# Mutations in a minibinder against a transcriptional regulator

The starting design was an 86-residue minibinder that laid its second and third helices against a mostly helical surface of the target, a transcriptional regulator.

Target sequence, possibly a single domain: MKYHEMTKNYIFREFECGLTVEQAAELCLKTVRTVKDWDKGKTIPPECKRLMRMTKGRELSSSEQWEHFKMHHDRLELPTGQLVTAQQVLTGIALLEIGALTDLEAAGQVLKYARALKEMM

Starting design: SAAEQIRAFIAAVDADLKGVVGDPNLSISQKARKFLKIVMKHIIKADAIPDEDVRNTIMKQMFSVVEDNAEELYEQAIAKEEAENQ

Computed backbone of the complex, before any changes:
């Protein structure tokens, strides 16, 4: 890698944001050529810089309750650092809810969640 | 092979669920709890599979099997309620 390829903008995109040229172009609704021009030293529009920063472990809400939860593409990072799938979240909630139900209600809830899990695929 | 891995995984899921749904010593509520614990176990195991195509295929087929067995459990619950009302 040549030293001129390591501009402040290149470091920002590649190492701070963790985005390929193609990913940054898609995110910002720009061309690959435009992103390569940024890497060479052209000014990144402020709205694009903000978008690129937001993709690094996306915060879910400004609420303090969600401060330590982050969204990573298709997984949720918990405050413990654990990554969970949507299927794990749904099944875990179903399991907790079932404990207070009658037999018919419990079987119905299992079926409801089984159908939701299948539809997510 | 990938096909053998998928078949073996799905067979294990189905066997676990049928073992619970068909257990005469469990109440419907006990079956429901064990059912969901088994589903969670297999979701976690499937998620650990590195090959994305195998993992996604297993998830899709597994949840079809889960739904089929959940329907059987629900039918048992309906039958039990009908018998108690007669």
């Amino acid at each position: 890698m040549k030293y001129h390829e390591m501009t402040k903008n290149y470091i920002f995109r590649e190492f701070e944001c963790g985005l390929t040229v193609e990913q940054a172009a898609e995110l910002c609704l720009k061309t690959v050529r435009t992103v390569k021009d940024w890497d060479k030293g052209k000014t990144i529009p402020p709205e694009c810089k903000r978008l690129m920063r937001m993709t690094k472990g996306r915060e879910l809400s400004s609420s303090e309750q969600w401060e330590h939860f982050k969204m990573h593409h298709d997984r949720l990072e918990l405050p413990t650092g654990q990554l969970v799938t949507a299927q794990q979240v749904l099944t875990g909630i179903a399991l907790l809810e079932i404990g207070a139900l009658t037999d018919l209600e419990a079987a119905g809830q299992v079926l409801k969640y089984a159908r939701a899990l299948k539809e997510m695929m | 092979s990938a096909a053998e891995q998928i078949r073996a995984f799905i067979a294990a899921v189905d066997a676990d669920l049928k073992g619970v749904v068909g257990d005469p010593n469990l109440s419907i509520s006990q079956k429901a709890r064990k059912f969901l614990k088994i589903v969670m176990k297999h979701i976690i195991k499937a998620d650990a599979i590195p090959d994305e195509d195998v993992r996604n295929t297993i998830m899709k087929q597994m949840f079809s099997v889960v739904e089929d067995n959940a329907e059987e459990l629900y039918e048992q619950a309906i039958a039990k309620e009908e018998a108690e009302n007669q």

Binder helix 2 ran from target Asp103 past Ile98 and Thr91 to Arg75, while helix 3 followed the target from Met121 back to Leu104. All structures and outcomes described here were computational predictions, and none was measured experimentally. Each candidate was made from, and compared with, the current lead, meaning the best design so far.

## Tyrosine in place of His42

The first candidate put tyrosine at binder His42, a helix 2 residue without a stable target contact. Predicted binding improved, and this became the current lead. Tyr42 made no stable contact either, suggesting an indirect effect. Binder Asp47 exchanged its salt bridge to target Arg75 for a backbone hydrogen bond and also bonded to target Thr85. Binder Ile44 reached target Gln88, while binder Lys60 left target Met121.

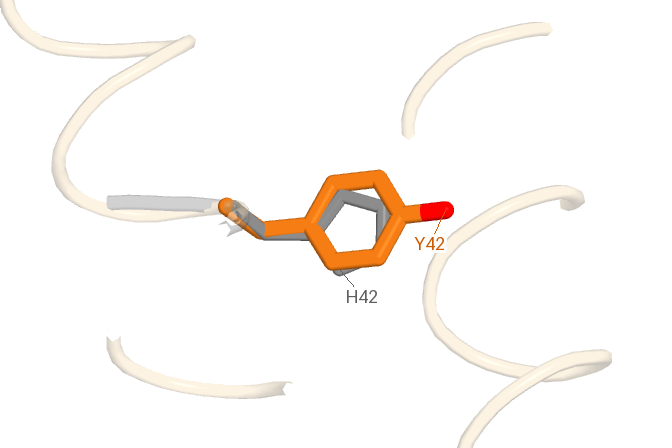
Tyrosine in place of His42, with the old side chain gray and the new one orange; target residues, blue in close-ups, were too distant to draw. Here and below, any dashes link polar atoms that lie close in one sampled model; some don't hold up in repeat predictions, and the text doesn't count them.

## Valine in place of Ala32

Valine replaced binder Ala32, which rested against target Ile98 and Ala106. Predicted binding was greatly reduced. Valine added contacts with target Ala107 and Val110, but binder Ser29 lost its hydrogen bonds to target Asp103. Branching so near the backbone may have fitted poorly.

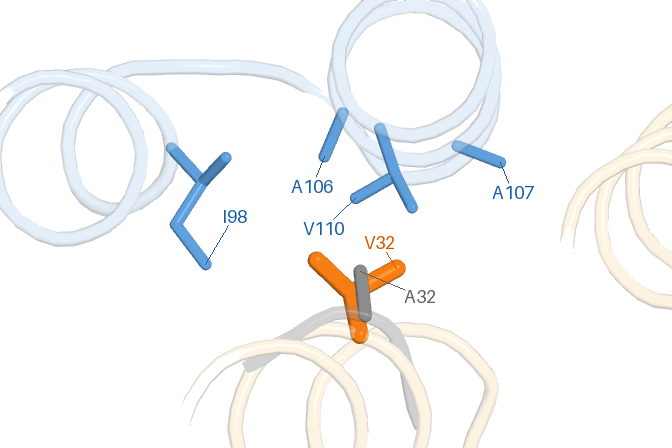
Valine in place of Ala32, with target Ile98, Ala106, Ala107 and Val110.

## Glutamine in place of Glu67 and valine in place of Ile78

In binder helix 3, glutamine replaced Glu67, which formed salt bridges with target Arg115 and Lys118, and valine replaced Ile78, which touched target Leu104. Together they reduced predicted binding. Neutral Gln67 kept its neighbors without the bridges, binder Glu71 also lost its bridge to Arg115, and Val78 scarcely reached Leu104. Lost charge pairing, looser packing or both could have been responsible.

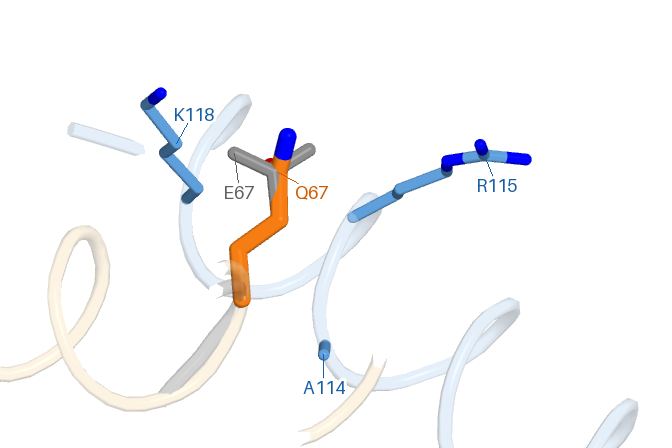
Glutamine in place of Glu67, with target Ala114, Arg115 and Lys118.

## Lysine in place of Ser29 and arginine in place of Ala32

Binder Ser29, hydrogen-bonded to target Asp103, became lysine, and Ala32, beside target Ile98 and Ala106, became arginine. Predicted binding was reduced. Lysine bonded to the backbone of target Leu101, and arginine to target Gln109 and the Ala94 backbone. However, binder Leu36 lost target Ile98 and Val110, so the long side chains may have disrupted hydrophobic packing.

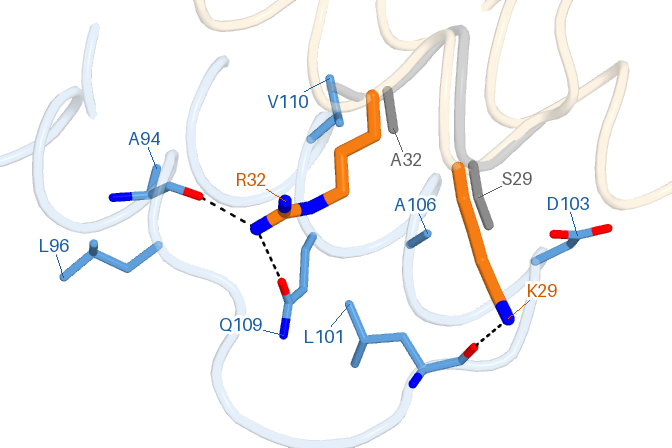
Lysine and arginine in place of Ser29 and Ala32, with target residues including Ala94, Leu101, Asp103 and Gln109.

## Tyrosine in place of Phe35 and valine in place of Ile49

Tyrosine replaced binder Phe35, which lay against target Val110, and valine replaced Ile49, a loop residue with no lasting target contact. Predicted binding was essentially unchanged, so neither was kept. The aromatic ring still met Val110 and the loop position stayed unengaged, consistent with conservative mutations.

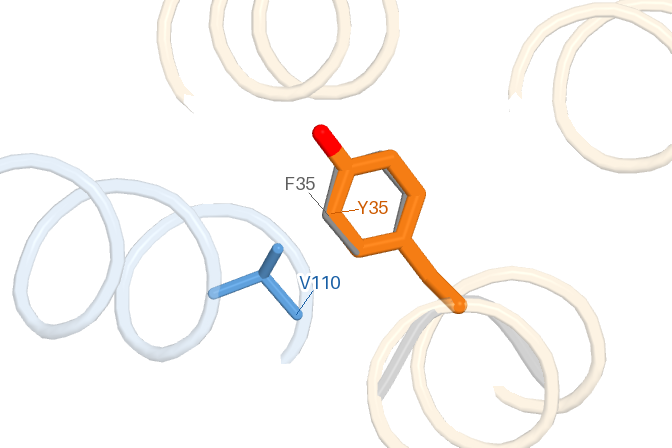
Tyrosine in place of Phe35, with target Val110.

## Glutamine in place of Ile28 and tyrosine in place of Ala70

Binder Ile28, touching target Asp103, became glutamine, while Ala70, against target Val110 and Leu111, became tyrosine. The pair sharply reduced predicted binding, and the binder could not be placed reliably. A large ring might have crowded the target helix, but this candidate did not separate the two mutations.

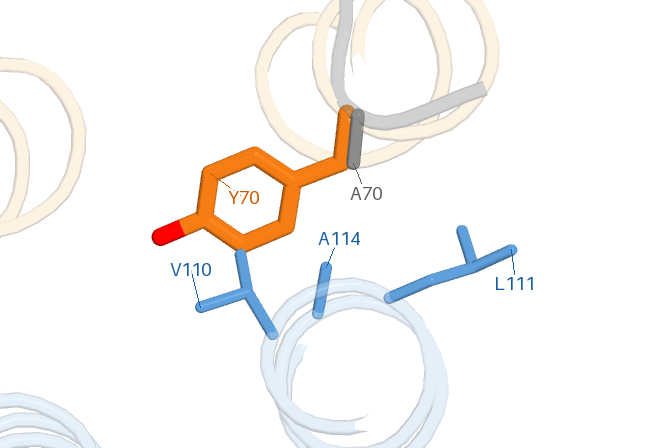
Tyrosine in place of Ala70, with target Val110, Leu111 and Ala114.

## Leucine in place of Ala32

Leucine was introduced at binder Ala32, next to target Ile98 and Ala106. Predicted binding stayed about the same, and alanine was retained. Leucine contacted target Ala106, Ala107 and Val110. Binder Ser29 lost its bonds to target Asp103, just as with valine, so that loss alone could not explain valine's result.

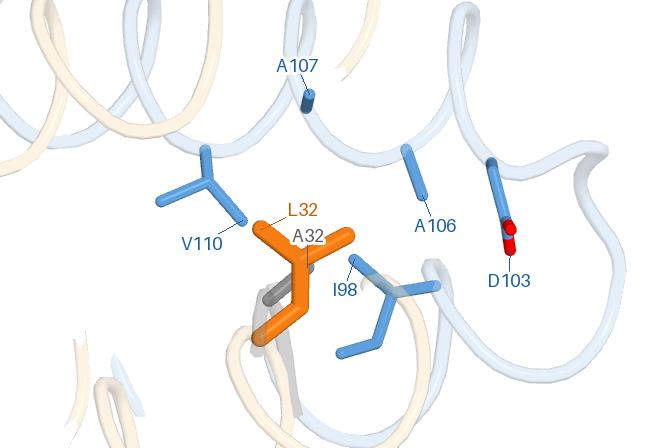
Leucine in place of Ala32, with target Ile98, Asp103, Ala106, Ala107 and Val110.

## Isoleucine in place of Val65

Binder Val65, on helix 3 without a consistent target partner, became isoleucine. This left predicted binding effectively unchanged, and the current lead stood. Isoleucine found no partner either, so its extra carbon probably had little to act on.

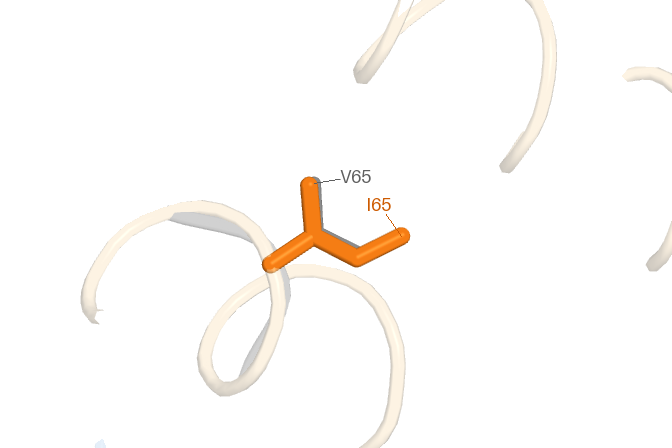
Isoleucine in place of Val65, with no target residue near enough to draw.

## Arginine in place of Leu73

Arginine replaced binder Leu73, which only grazed target Ala107. A large reduction in predicted binding followed, with no dependable bound arrangement. The marginal contact did not explain this; a charge beside a nonpolar surface or disturbed packing within the binder might have contributed.

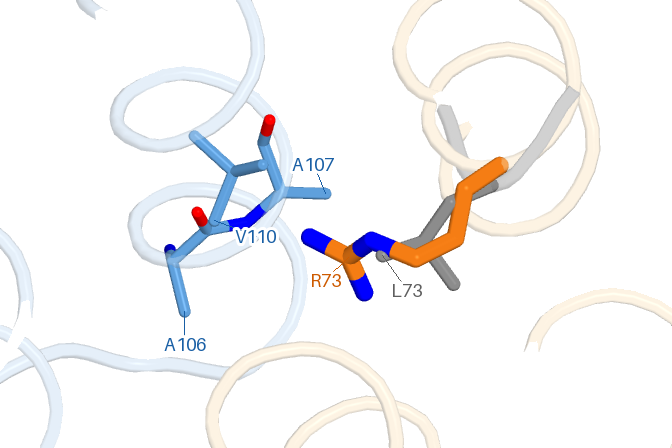
Arginine in place of Leu73, with target Ala106, Ala107 and Val110.

## Leucine in place of Met59

Binder Met59, a helix 3 residue against target Met121, became leucine. Predicted binding improved, and the mutation joined Tyr42 in the current lead. Leucine kept the contact, binder Lys60 regained Met121, and binder Asp47 added a hydrogen bond to target Gln87, although binder Ile44 left target Gln88. The less flexible side chain may have settled this end of the interface.

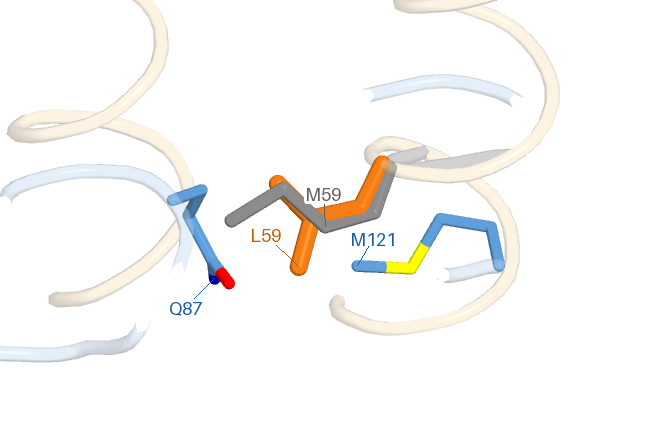
Leucine in place of Met59, with target Gln87 and Met121.

## Glutamine in place of Ala32

This candidate placed glutamine where binder Ala32 met target Ile98 and Ala106. It showed reduced predicted binding. Glutamine touched target Ala106 and Ala107 and bonded to the Asp103 backbone, while binder Ser29 lost its bonds to Asp103. Since leucine was tolerated, polarity seemed a likelier cause than size.

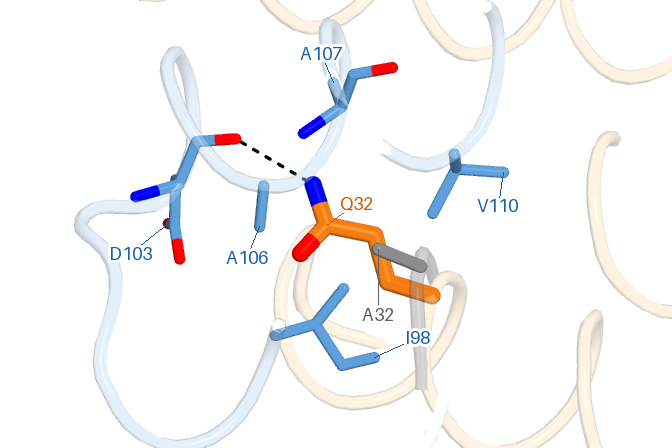
Glutamine in place of Ala32, with target Ile98, Asp103, Ala106, Ala107 and Val110.

## Threonine in place of Met40 and tyrosine in place of Ile43

Binder Met40 became threonine and Ile43 became tyrosine. Both had contacted target Gln88 and Thr91, and the isoleucine also reached target Gln87. Predicted binding was reduced. The new residues engaged only Gln87, threonine through a hydrogen bond. Binder Leu36 and Val39 picked up target Tyr113 while binder Ala32 lost its contacts, suggesting that helix 2 had shifted.

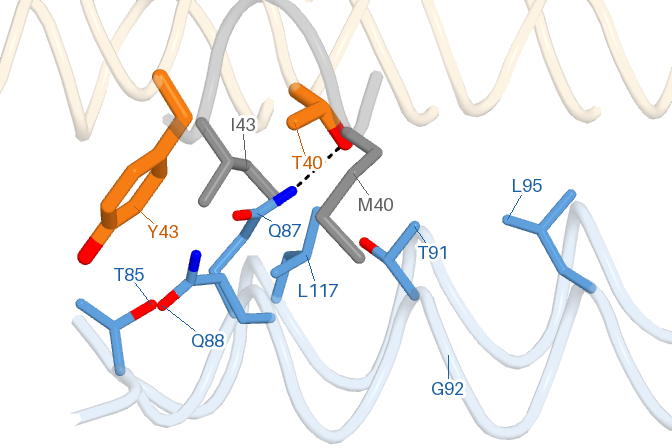
Threonine and tyrosine in place of Met40 and Ile43, with target residues including Gln87, Gln88 and Thr91.

## Tyrosine in place of Ile43

Tyrosine alone replaced binder Ile43, which sat against target Gln87, Gln88 and Thr91. Predicted binding was strongly reduced, more than with Thr40 present. Tyrosine left Thr91 and bonded to target Thr85, while binder Asp47 lost Thr85 and reverted to a salt bridge with target Arg75. The ring apparently displaced the aspartate.

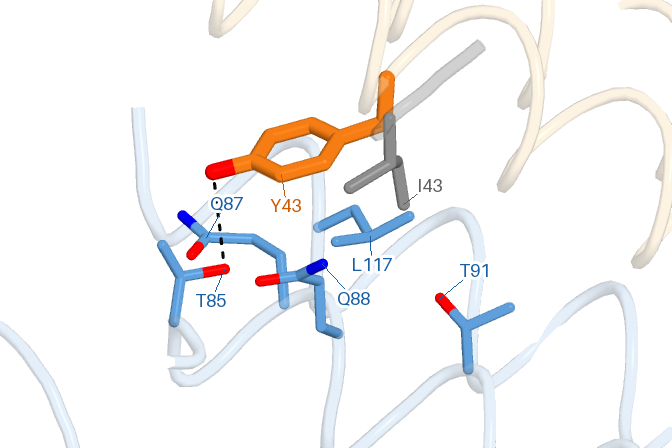
Tyrosine in place of Ile43, with target Thr85, Gln87, Gln88, Thr91 and Leu117.

## Tyrosine in place of Ala70

Binder Ala70, nestled against target Val110 and Leu111, became tyrosine with Ile28 left intact. This was enough to reduce predicted binding severely. No reliable complex emerged, probably because the closely approaching helices left no room for a ring.

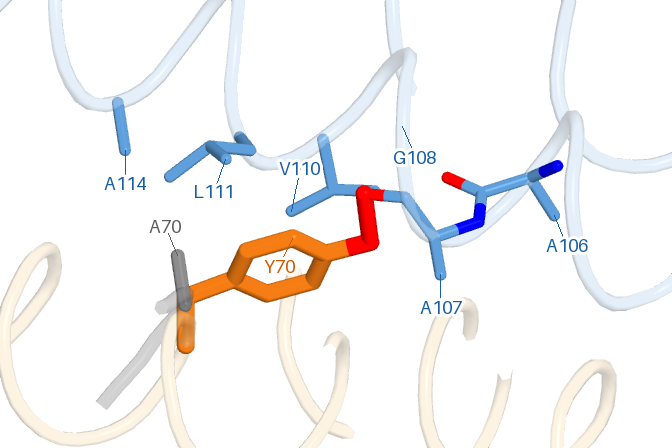
Tyrosine in place of Ala70, with target residues including Ala107, Val110, Leu111 and Ala114.

## Histidine in place of Arg55 and aspartate in place of Ala70

Histidine replaced binder Arg55, near the likewise positive target Arg75, and aspartate replaced Ala70, against target Val110 and Leu111. Predicted binding was greatly reduced, and the binder's placement was uncertain. Any relief of repulsion may have been outweighed by burying a carboxylate, though neither mutation was isolated here.

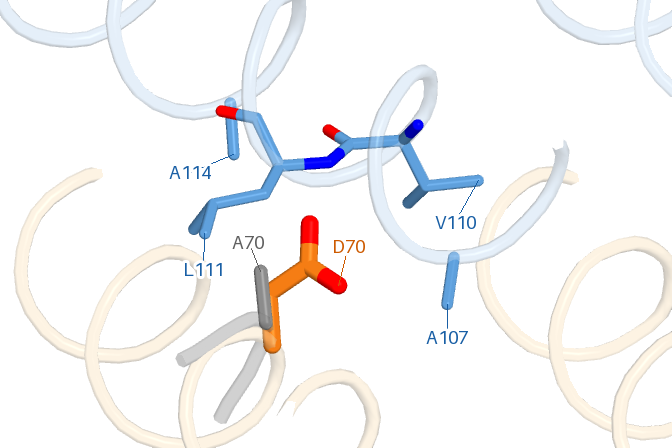
Aspartate in place of Ala70, with target Ala107, Val110, Leu111 and Ala114.

## Glutamate in place of Lys37 and histidine in place of Glu81

Binder Lys37 became glutamate and Glu81 became histidine. In the current lead they merely brushed target Leu95 and Leu104, respectively. The pair improved predicted binding, and both were carried forward. His81 settled against Leu104, while Glu37 remained peripheral. A ring plausibly suited leucine better than a carboxylate did, but the gain could not be assigned to either mutation.

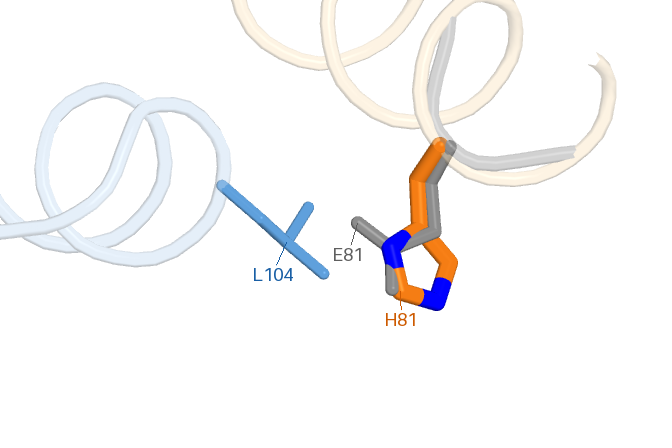
Histidine in place of Glu81, with target Leu104.

## Aspartate in place of Phe63

Aspartate replaced binder Phe63, whose ring spanned target Gln87, Leu117, Lys118 and Met121. The reduction in predicted binding was large. Aspartate reached only Leu117 and Lys118, and binder Ile43 and Asp47 also lost contacts. A short, charged group likely left this largely hydrophobic site underfilled.

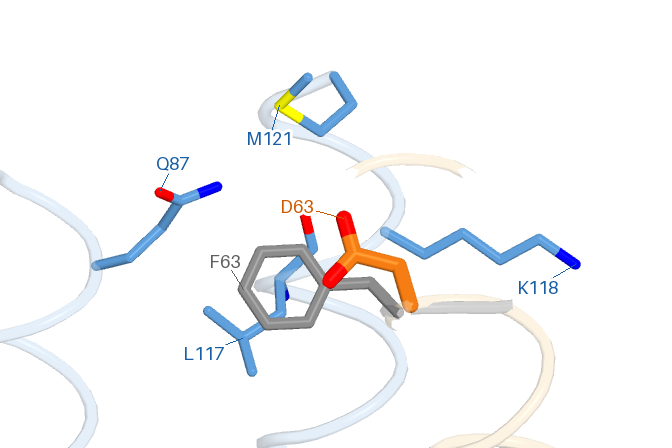
Aspartate in place of Phe63, with target Gln87, Leu117, Lys118 and Met121.

## Lysine in place of Arg33

Binder Arg33, which leaned on target Ile98, became lysine. No appreciable change in predicted binding resulted, and arginine stayed. Lysine preserved the contact, suggesting that either aliphatic stem could cover Ile98.

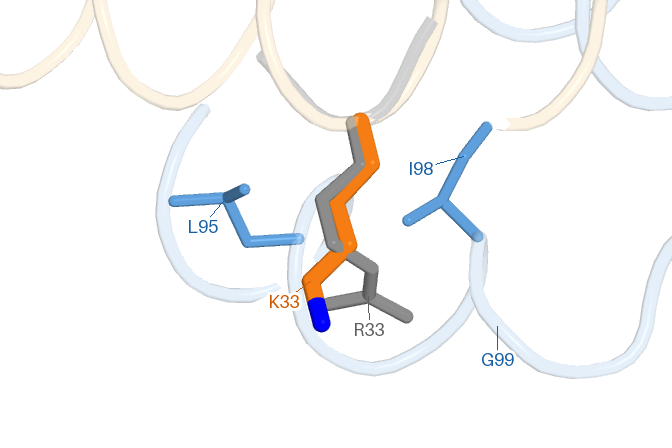
Lysine in place of Arg33, with target Leu95, Ile98 and Gly99.

## Aspartate in place of Ala70

Aspartate alone replaced binder Ala70, beside target Val110 and Leu111. Predicted binding was sharply reduced. Aspartate kept both neighbors, reached target Ala114 and bonded to the Leu111 backbone, but binder Val66 lost Ala114. The added contacts probably could not repay the cost of removing a charge from water.

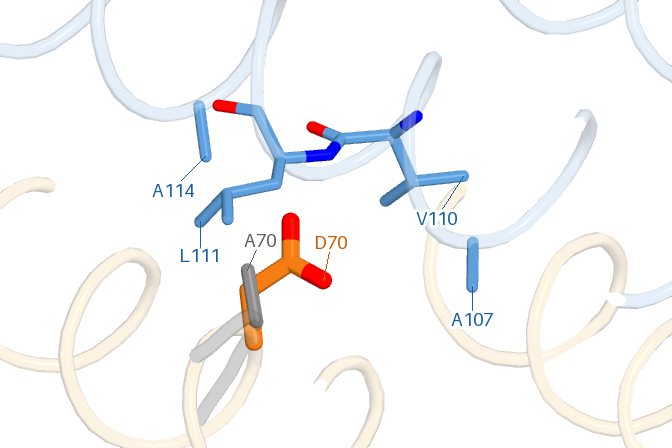
Aspartate in place of Ala70, with target Ala107, Val110, Leu111 and Ala114.

## The final design and the target's preferences

The best design combined glutamate in place of Lys37, tyrosine in place of His42, leucine in place of Met59 and histidine in place of Glu81. Its predicted binding was greatly improved over the start, and its interface was modelled with confidence.

Final design: SAAEQIRAFIAAVDADLKGVVGDPNLSISQKARKFLEIVMKYIIKADAIPDEDVRNTILKQMFSVVEDNAEELYEQAIAKHEAENQ

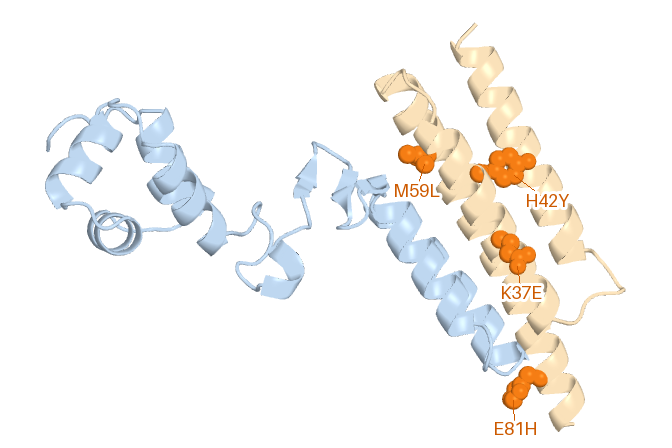
The final complex, with the target pale blue, the binder pale orange and side chains differing from the start as orange spheres.

The predictions favored a closely fitted nonpolar face, with a large hydrophobic residue like binder Phe63 against target Leu117 and Met121, leucine at binder position 59, and small Ala70 against target Val110 and Leu111. On binder helix 2, they favored isoleucine over tyrosine at 43 and alanine or leucine at 32. Binder Leu36 and Tyr74 also packed broadly but were never varied.

Around this face, the favored design kept polar pairings: binder Ser29 with target Asp103, binder Asp47 with target Thr85 and Gln87, and binder Glu67 and Glu71 with the target's basic patch at Arg115 and Lys118. The predictions disfavored bulk or negative charge at binder position 70, aspartate at 63, arginine at 73, and valine or glutamine at 32, even where such mutations added contacts.